Side-chain replacements in a minibinder against a TerB family protein

The target was a TerB family tellurite resistance protein from Fulvivirga, possibly a single domain of it. Its site was mostly helical, with hydrophobic side chains set among polar and charged ones.

Target sequence: MNIFPSHLTADEKETLFNMPIYVTLLIAGADNKIDDSEISTAIELARLSKTFSRQELTDYYNIASEDFAEKLQSVMEDLPQTNESRAKYLVGELEKLNDILPRLDRRFAIDFYESAKALAKKIAKSSGGILGYWAIGYEESQLIGLDMIDDPSEY

The starting binder, 69 residues in three helices: MSEEEEEELEELIDRLVRAVMAAASFFFDQALNEAIKRGDVDREEIREKYARSFDVEEIRRILREILSR

The two are predicted to dock like this:
């Protein structure tokens, strides 16, 4: 089964496969004030594990994790120099998914978005800090909820 | 670069490295979960696969080089 239609451009595929890097950098730079009572690690992981049951999403993450250091370096080299501009850039890259996800298989797009939110929560819990370096202009709940991406379940 | 600026840079690098390692843990958990579902669990094979993609020293060097420019 082909999860990426043949008429996606190379740039669109790059945006899709860089999603984990965009989320990682955005959330790591955010001011994350997550209440531990709101997020139970054991319960949340069990729910996320059920969400990731599809082979296509597993195949996606296998590809996205390949050569991660090289992908990270490429994205970092394109980042703007100021912290304020970095958040806007990363949000802008994620917003491009709004033109891409509606053209994918709907079930995959739903699972993709849910997995991206799970990744954001994982990073927020492990960032170790509340100090934001470049999340200027965004509420923490908007960033962790990935509100810049339209929910594919509501297409 | 001043001592204060160098300390701030190192703190940012440490934070980003921690975030990347959290992403690596997420990828590893997904790979392990899928292997368990298939009944073909080789934890060391999965660990080796992700060690190449998530070499902490390489990631730290990349971040320091770019962010110190």
């Amino acid at each position: 089964m082909n999860i990426f239609p043949s008429h996606l451009t190379a740039d669109e595929k790059e945006t899709l496969f860089n999603m984990p890097i965009y989320v990682t950098l955005l959330i790591a730079g955010a001011d994350n004030k997550i209440d531990d009572s709101e997020i139970s690690t054991a319960i949340e992981l069990a729910r996320l594990s059920k969400t990731f049951s599809r082979q296509e999403l597993t195949d996606y993450y296998n590809i996205a994790s390949e050569d991660f250091a090289e992908k990270l370096q490429s994205v970092m080299e394109d980042l703007p120099q100021t912290n304020e501009s970095r958040a806007k850039y990363l949000v802008g890259e994620l917003e491009k998914l709004n033109d891409i996800l509606p053209r994918l298989d709907r079930r995959f797009a739903i699972d993709f978005y849910e997995s991206a939110k799970a990744l954001a929560k994982k990073i927020a819990k492990s960032s170790g800090g509340i100090l934001g370096y470049w999340a200027i202009g965004y509420e923490e709940s908007q960033l962790i909820g990935l509100d810049m991406i339209d929910d594919p379940s509501e297409y | 670069m001043s001592e204060e600026e160098e300390e701030e840079l190192e703190e940012l690098i440490d934070r980003l490295v921690r975030a990347v390692m959290a992403a690596a843990s997420f990828f590893f958990d997904q790979a392990l979960n899928e292997a368990i579902k298939r009944g073909d669990v080789d934890r060391e094979e999965i660990r080796e696969k992700y060690a190449r993609s998530f070499d902490v020293e390489e990631i730290r060097r990349i971040l320091r080089e770019i962010l110190s420019r």

Binder helix 1 ran from the target's Y133 and W134 past K122 and Y61 to T58, while helix 3 lay along target residues A69 to E77. All structures and outcomes here were computed, and none was measured in a laboratory. Each design was made from the working design, the best so far, and compared with it.

The replacement L12→M left predicted affinity about level. Binder L12 had rested against the target's Y133 and W134, and methionine, also hydrophobic but more flexible, kept only W134. The Y133 contact seemed dispensable, and the starting binder remained the working design.

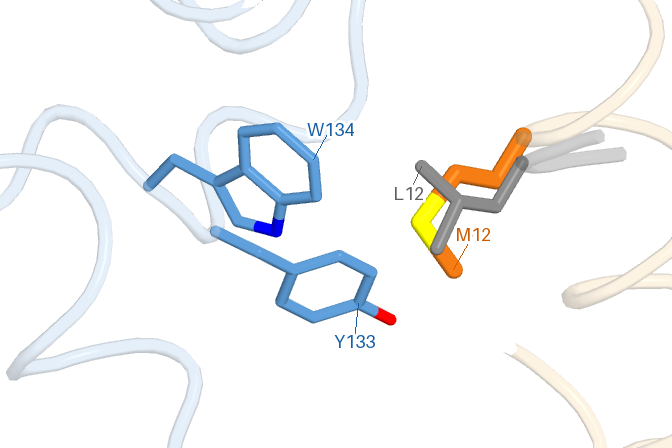
L12→M beside target Y133 and W134, with the old side chain gray, the new one orange and target residues blue. Only one of the repeated predictions is pictured each time, with dashes for its possible hydrogen bonds; some don't hold up in repeat predictions, and the text doesn't count them.

With E34→H/F54→H/I59→T, the modelled interaction got much weaker, and no reliable pose emerged. Binder E34 had touched the target's T58, F54 its S65 and F68, and I59 its L72. Making the last two more polar plausibly spoiled a hydrophobic patch, though no single replacement could be blamed.

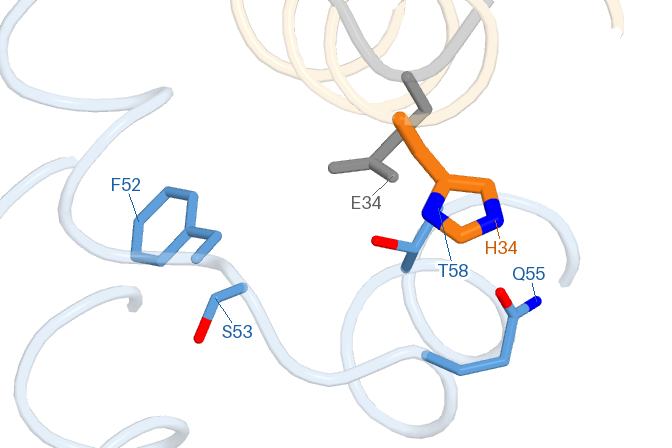
E34→H near target F52, S53, Q55 and T58.

Y50→H/E58→A/I62→V was predicted to bind more weakly. All three side chains shrank. Binder position 50 lost the target's S65, position 58 lost A69, and V62 held Q73 but no longer reached A69. The combined loss of packing probably accounted for the decline.

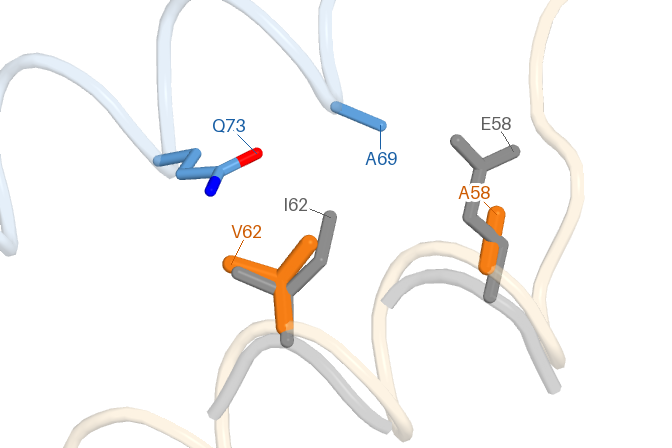
I62→V and E58→A with target A69 and Q73.

Predicted affinity fell steeply for A23→G/F26→Y/F27→W, which could not be placed with confidence. Binder A23 had only grazed the target, but F26 had nestled among target F52, Y61, A118, L119 and K122, and F27 against P20, Y61, S65 and F68. Larger, more polar rings may have fitted poorly, and glycine may have loosened the helix.

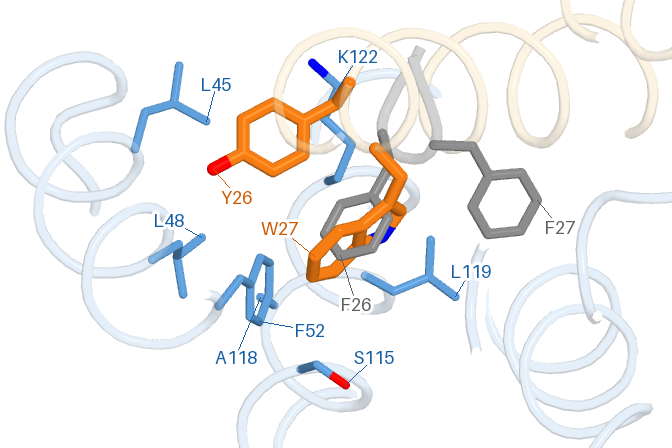
F26→Y and F27→W, overlaid on the earlier pose, with target residues including F52, A118, L119 and K122.

F26→M/Y50→L/S53→I was far inferior by the score and gave no dependable pose. It removed the ring of binder F26 from its pocket and that of Y50 from the target's S65, and put a branched side chain at the lightly engaged binder position 53. Lost aromatic packing was one possible cause.

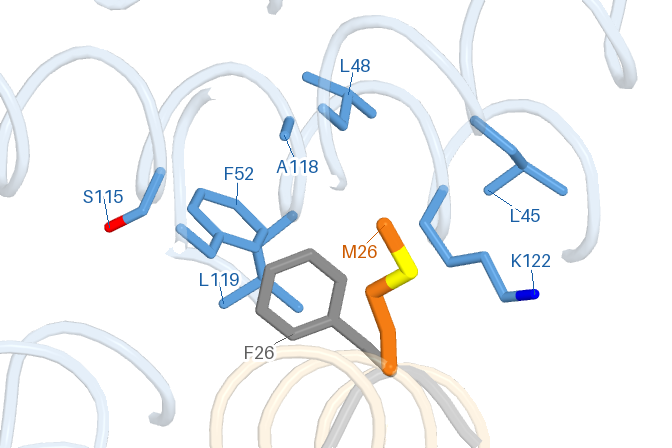
F26→M, overlaid on the earlier pose, amid target L45, L48, F52, A118, L119 and K122.

V20→L weakened the modelled interaction. Binder V20 had touched the target's F68, and leucine reached T24 and L72 as well. Elsewhere, binder Y50 and I59 gained contacts, but A22 lost the target's I123. The extra bulk may have shifted the helix, so a wider reach did not mean a better fit.

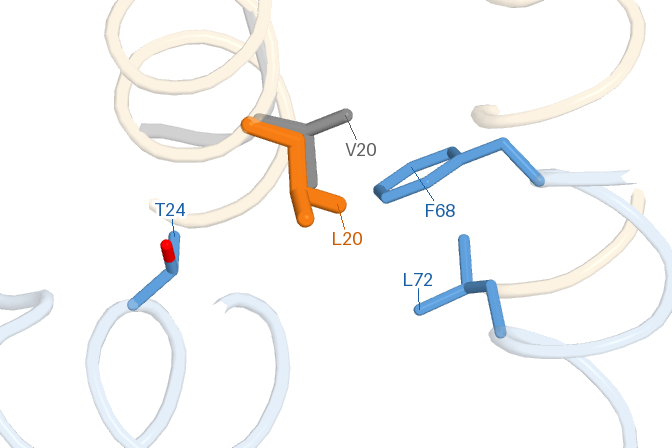
V20→L with target T24, F68 and L72.

For L12→R/F26→W/E34→D, predicted affinity dropped sharply and the pose became uncertain. The design put a charge where binder L12 had met the target's Y133 and W134, enlarged the ring at 26, and shortened the side chain facing target T58. Each design altering F26 had fared badly, but each had carried other replacements too.

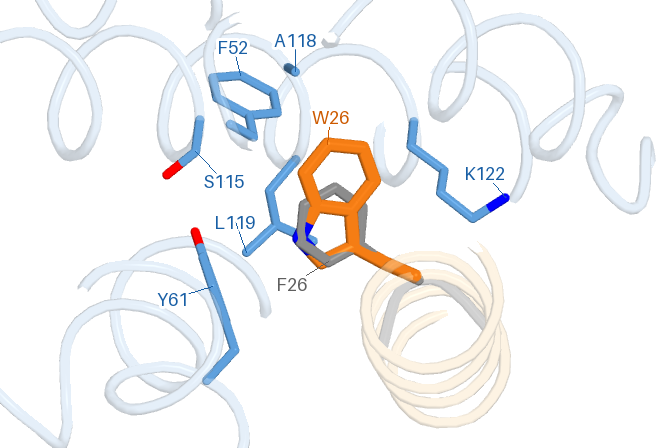
F26→W among target F52, Y61, S115, A118, L119 and K122.

The design carrying R69→V was inferior by the score. The binder's terminal arginine had only brushed the target's E77, and valine made no lasting contact. Losing a positive charge near that glutamate may have mattered, although so faint a contact explained little.

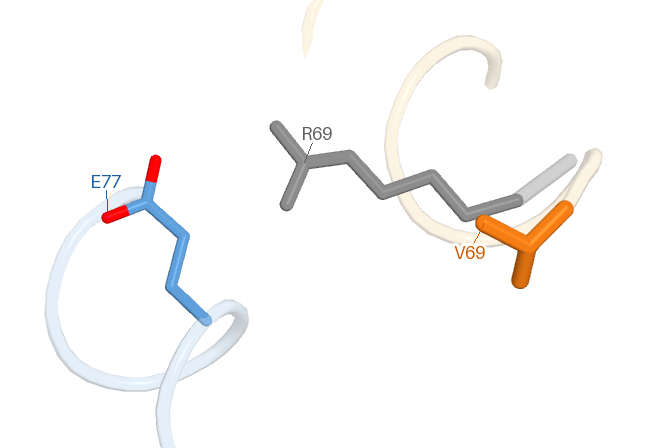
R69→V near target E77.

R15→F/R18→S/F54→N was predicted to bind far more weakly, with no trustworthy pose. Binder R15 had hydrogen-bonded to the backbone of target A30 and leaned on Y133, while R18 had skimmed S126 and S127. Phenylalanine could not make that bond, and asparagine at 54 took a ring away from the target's F68. Either loss could have contributed.

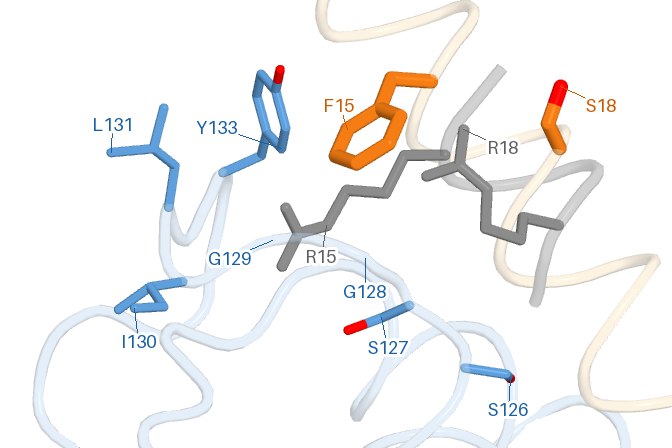
R15→F and R18→S, overlaid on the earlier pose, beside target S126 to L131 and Y133.

Q30→M strengthened the modelled interaction. The binder's glutamine had lain against the target's F52, whereas methionine settled against L57 and Y61. A flexible nonpolar chain probably suited these hydrophobic neighbours better than an amide did. The gain came even though binder R15 lost its bond to target A30, and this became the working design.

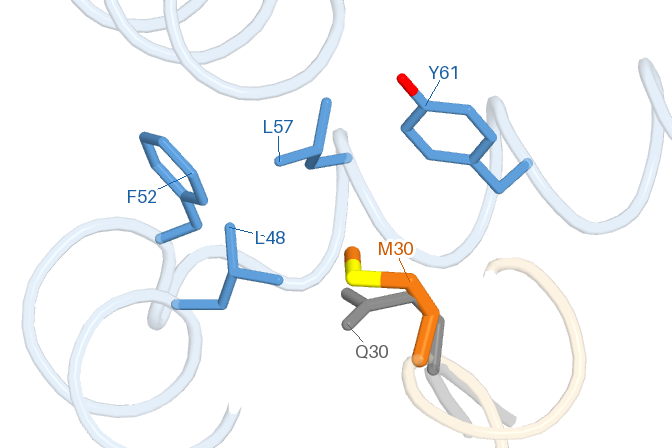
Q30→M with target L48, F52, L57 and Y61.

With N33→L/K37→R/S53→L, predicted affinity rose. Binder N33 had scarcely reached the target's S49, but leucine packed against L45, L48, S49 and F52. Binder K37 had been marginal too, while arginine hydrogen-bonded to the backbone of target S53 and lay against Q55. The binder's new L53 made only glancing contact. Covering the hydrophobic patch and adding a bond at its edge were both plausible gains, though neither was tested alone. All three replacements joined M30 in the working design.

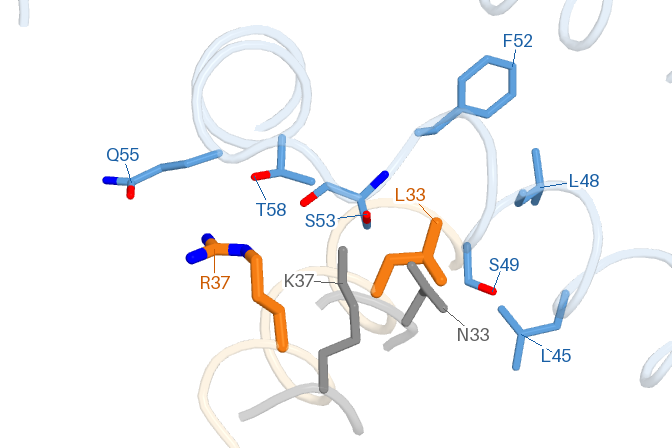
N33→L and K37→R with target L45, L48, S49, F52, S53, Q55 and T58.

The modelled interaction got weaker with E34→N/Y50→F/I66→V. Binder E34 had bonded to the target's N62 while sitting near the like-charged D59. Asparagine removed that repulsion and bonded to T58, D59 and N62. However, binder F50 lacked the hydroxyl that had bonded to target S65, and V66 lost Q73. Binder V20, F26 and F27 also shed contacts, which may have outweighed the new bonds.

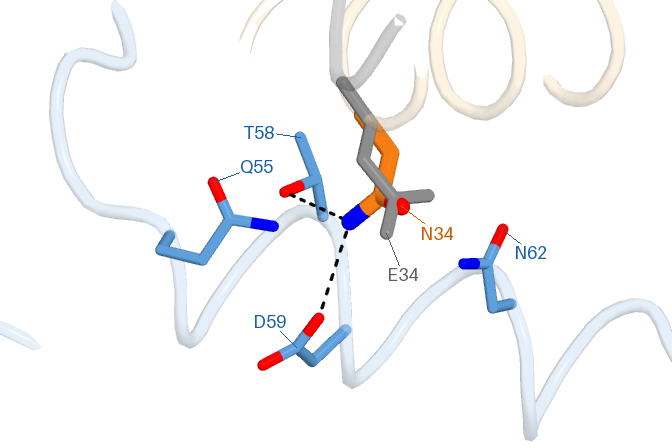
E34→N with target Q55, T58, D59 and N62.

I59→K brought a large fall in predicted affinity. The binder's isoleucine had packed against target F68, A69 and L72, and lysine kept only A69. A charged group was probably costly on this nonpolar surface, and packing shifted as far away as binder L33.

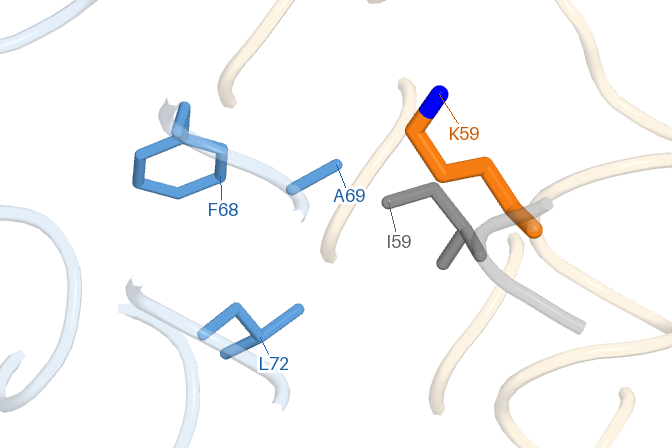
I59→K with target F68, A69 and L72.

E34→N/A51→G/I66→V proved far inferior by the score. This time binder N34 bonded only to the target's T58, and V66 again lost Q73. Binder position 51 had no steady target contact before or after, so any harm from glycine was probably indirect, perhaps through a less stable helix 2.

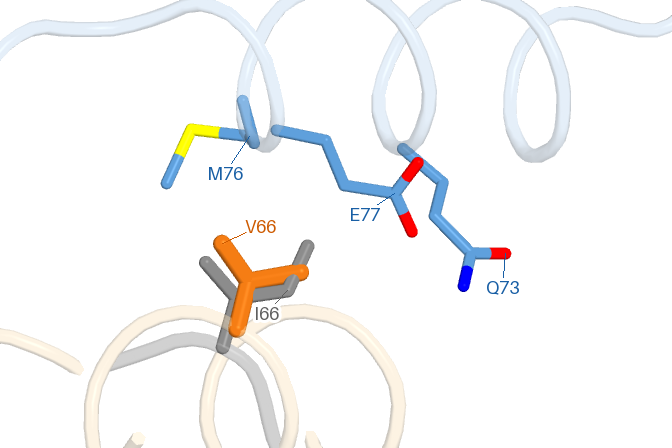
I66→V, from the combined design, with target Q73, M76 and E77.

I66→V alone made no appreciable difference to predicted affinity. Of the target's Q73, M76 and E77, valine retained just M76, while binder E58 picked up target A69. This suggested that the other replacements had driven the declines in both combinations containing V66. The working design kept isoleucine.

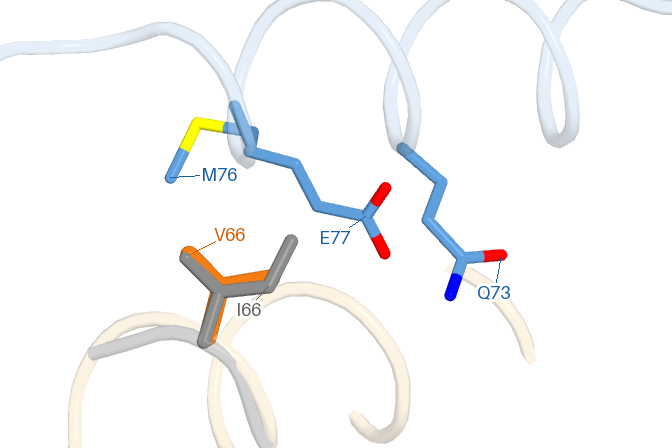
I66→V alone with target Q73, M76 and E77.

The I59→F design was predicted to bind more weakly. The ring kept the target's A69 and L72 and reached Q73, but lost F68. Binder F26, F27 and L33 each gave up a contact, despite gains elsewhere on helix 1. Hydrophobic character was apparently not enough at 59, and shape seemed to count too.

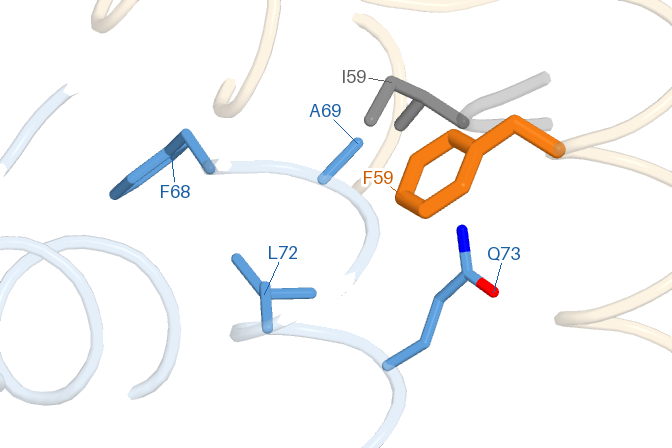
I59→F with target F68, A69, L72 and Q73.

After I66→E, the modelled interaction was essentially unchanged. The binder's glutamate lost the target's Q73 but still touched M76 and E77, despite sharing a negative charge with the latter. This position near the helix end seemed forgiving, perhaps because solvent screened the charge. The replacement was not carried forward.

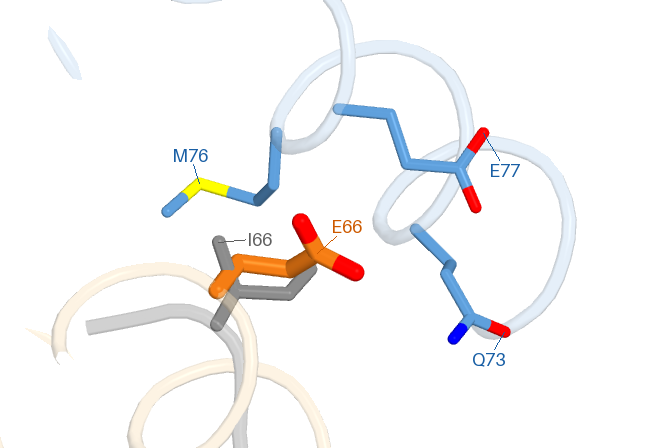
I66→E with target Q73, M76 and E77.

The best design overall was Q30→M/N33→L/K37→R/S53→L. It had a confidently modelled interface and was predicted to bind much more tightly than the starting binder.

Final sequence: MSEEEEEELEELIDRLVRAVMAAASFFFDMALLEAIRRGDVDREEIREKYARLFDVEEIRRILREILSR

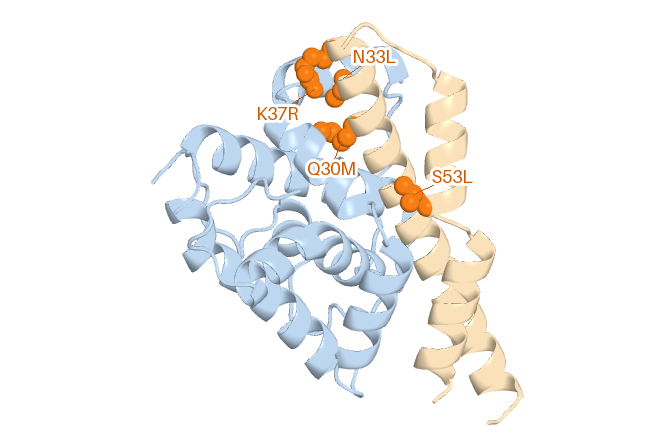
The final complex, with the target pale blue, the binder pale orange and the side chains differing from the start as orange spheres.

For this target, the predictions favored a hydrophobic face on binder helix 1. F26 and F27 sat at its centre, around the target's Y61, L119 and F68, with binder D29 forming a salt bridge to target K122. Methionine at 30 and leucine at 33 extended that face over target L45, L48, F52, L57 and Y61, and arginine at 37 bonded to the backbone just beyond. The case for F26, F27, L33 and R37 rested on contacts and combined replacements, while M30 was tested alone.

Around the target's F68 and L72, the predictions preferred compact, branched side chains, valine at binder position 20 and isoleucine at 59, with F54 alongside. They also supported keeping Y50 by target S65 and R69 by target E77, while positions 12 and 66 tolerated the single replacements tried. They argued against charge at 59, extra bulk at 20 or 59 and, less certainly, glycine within the helices or changes to the central phenylalanines.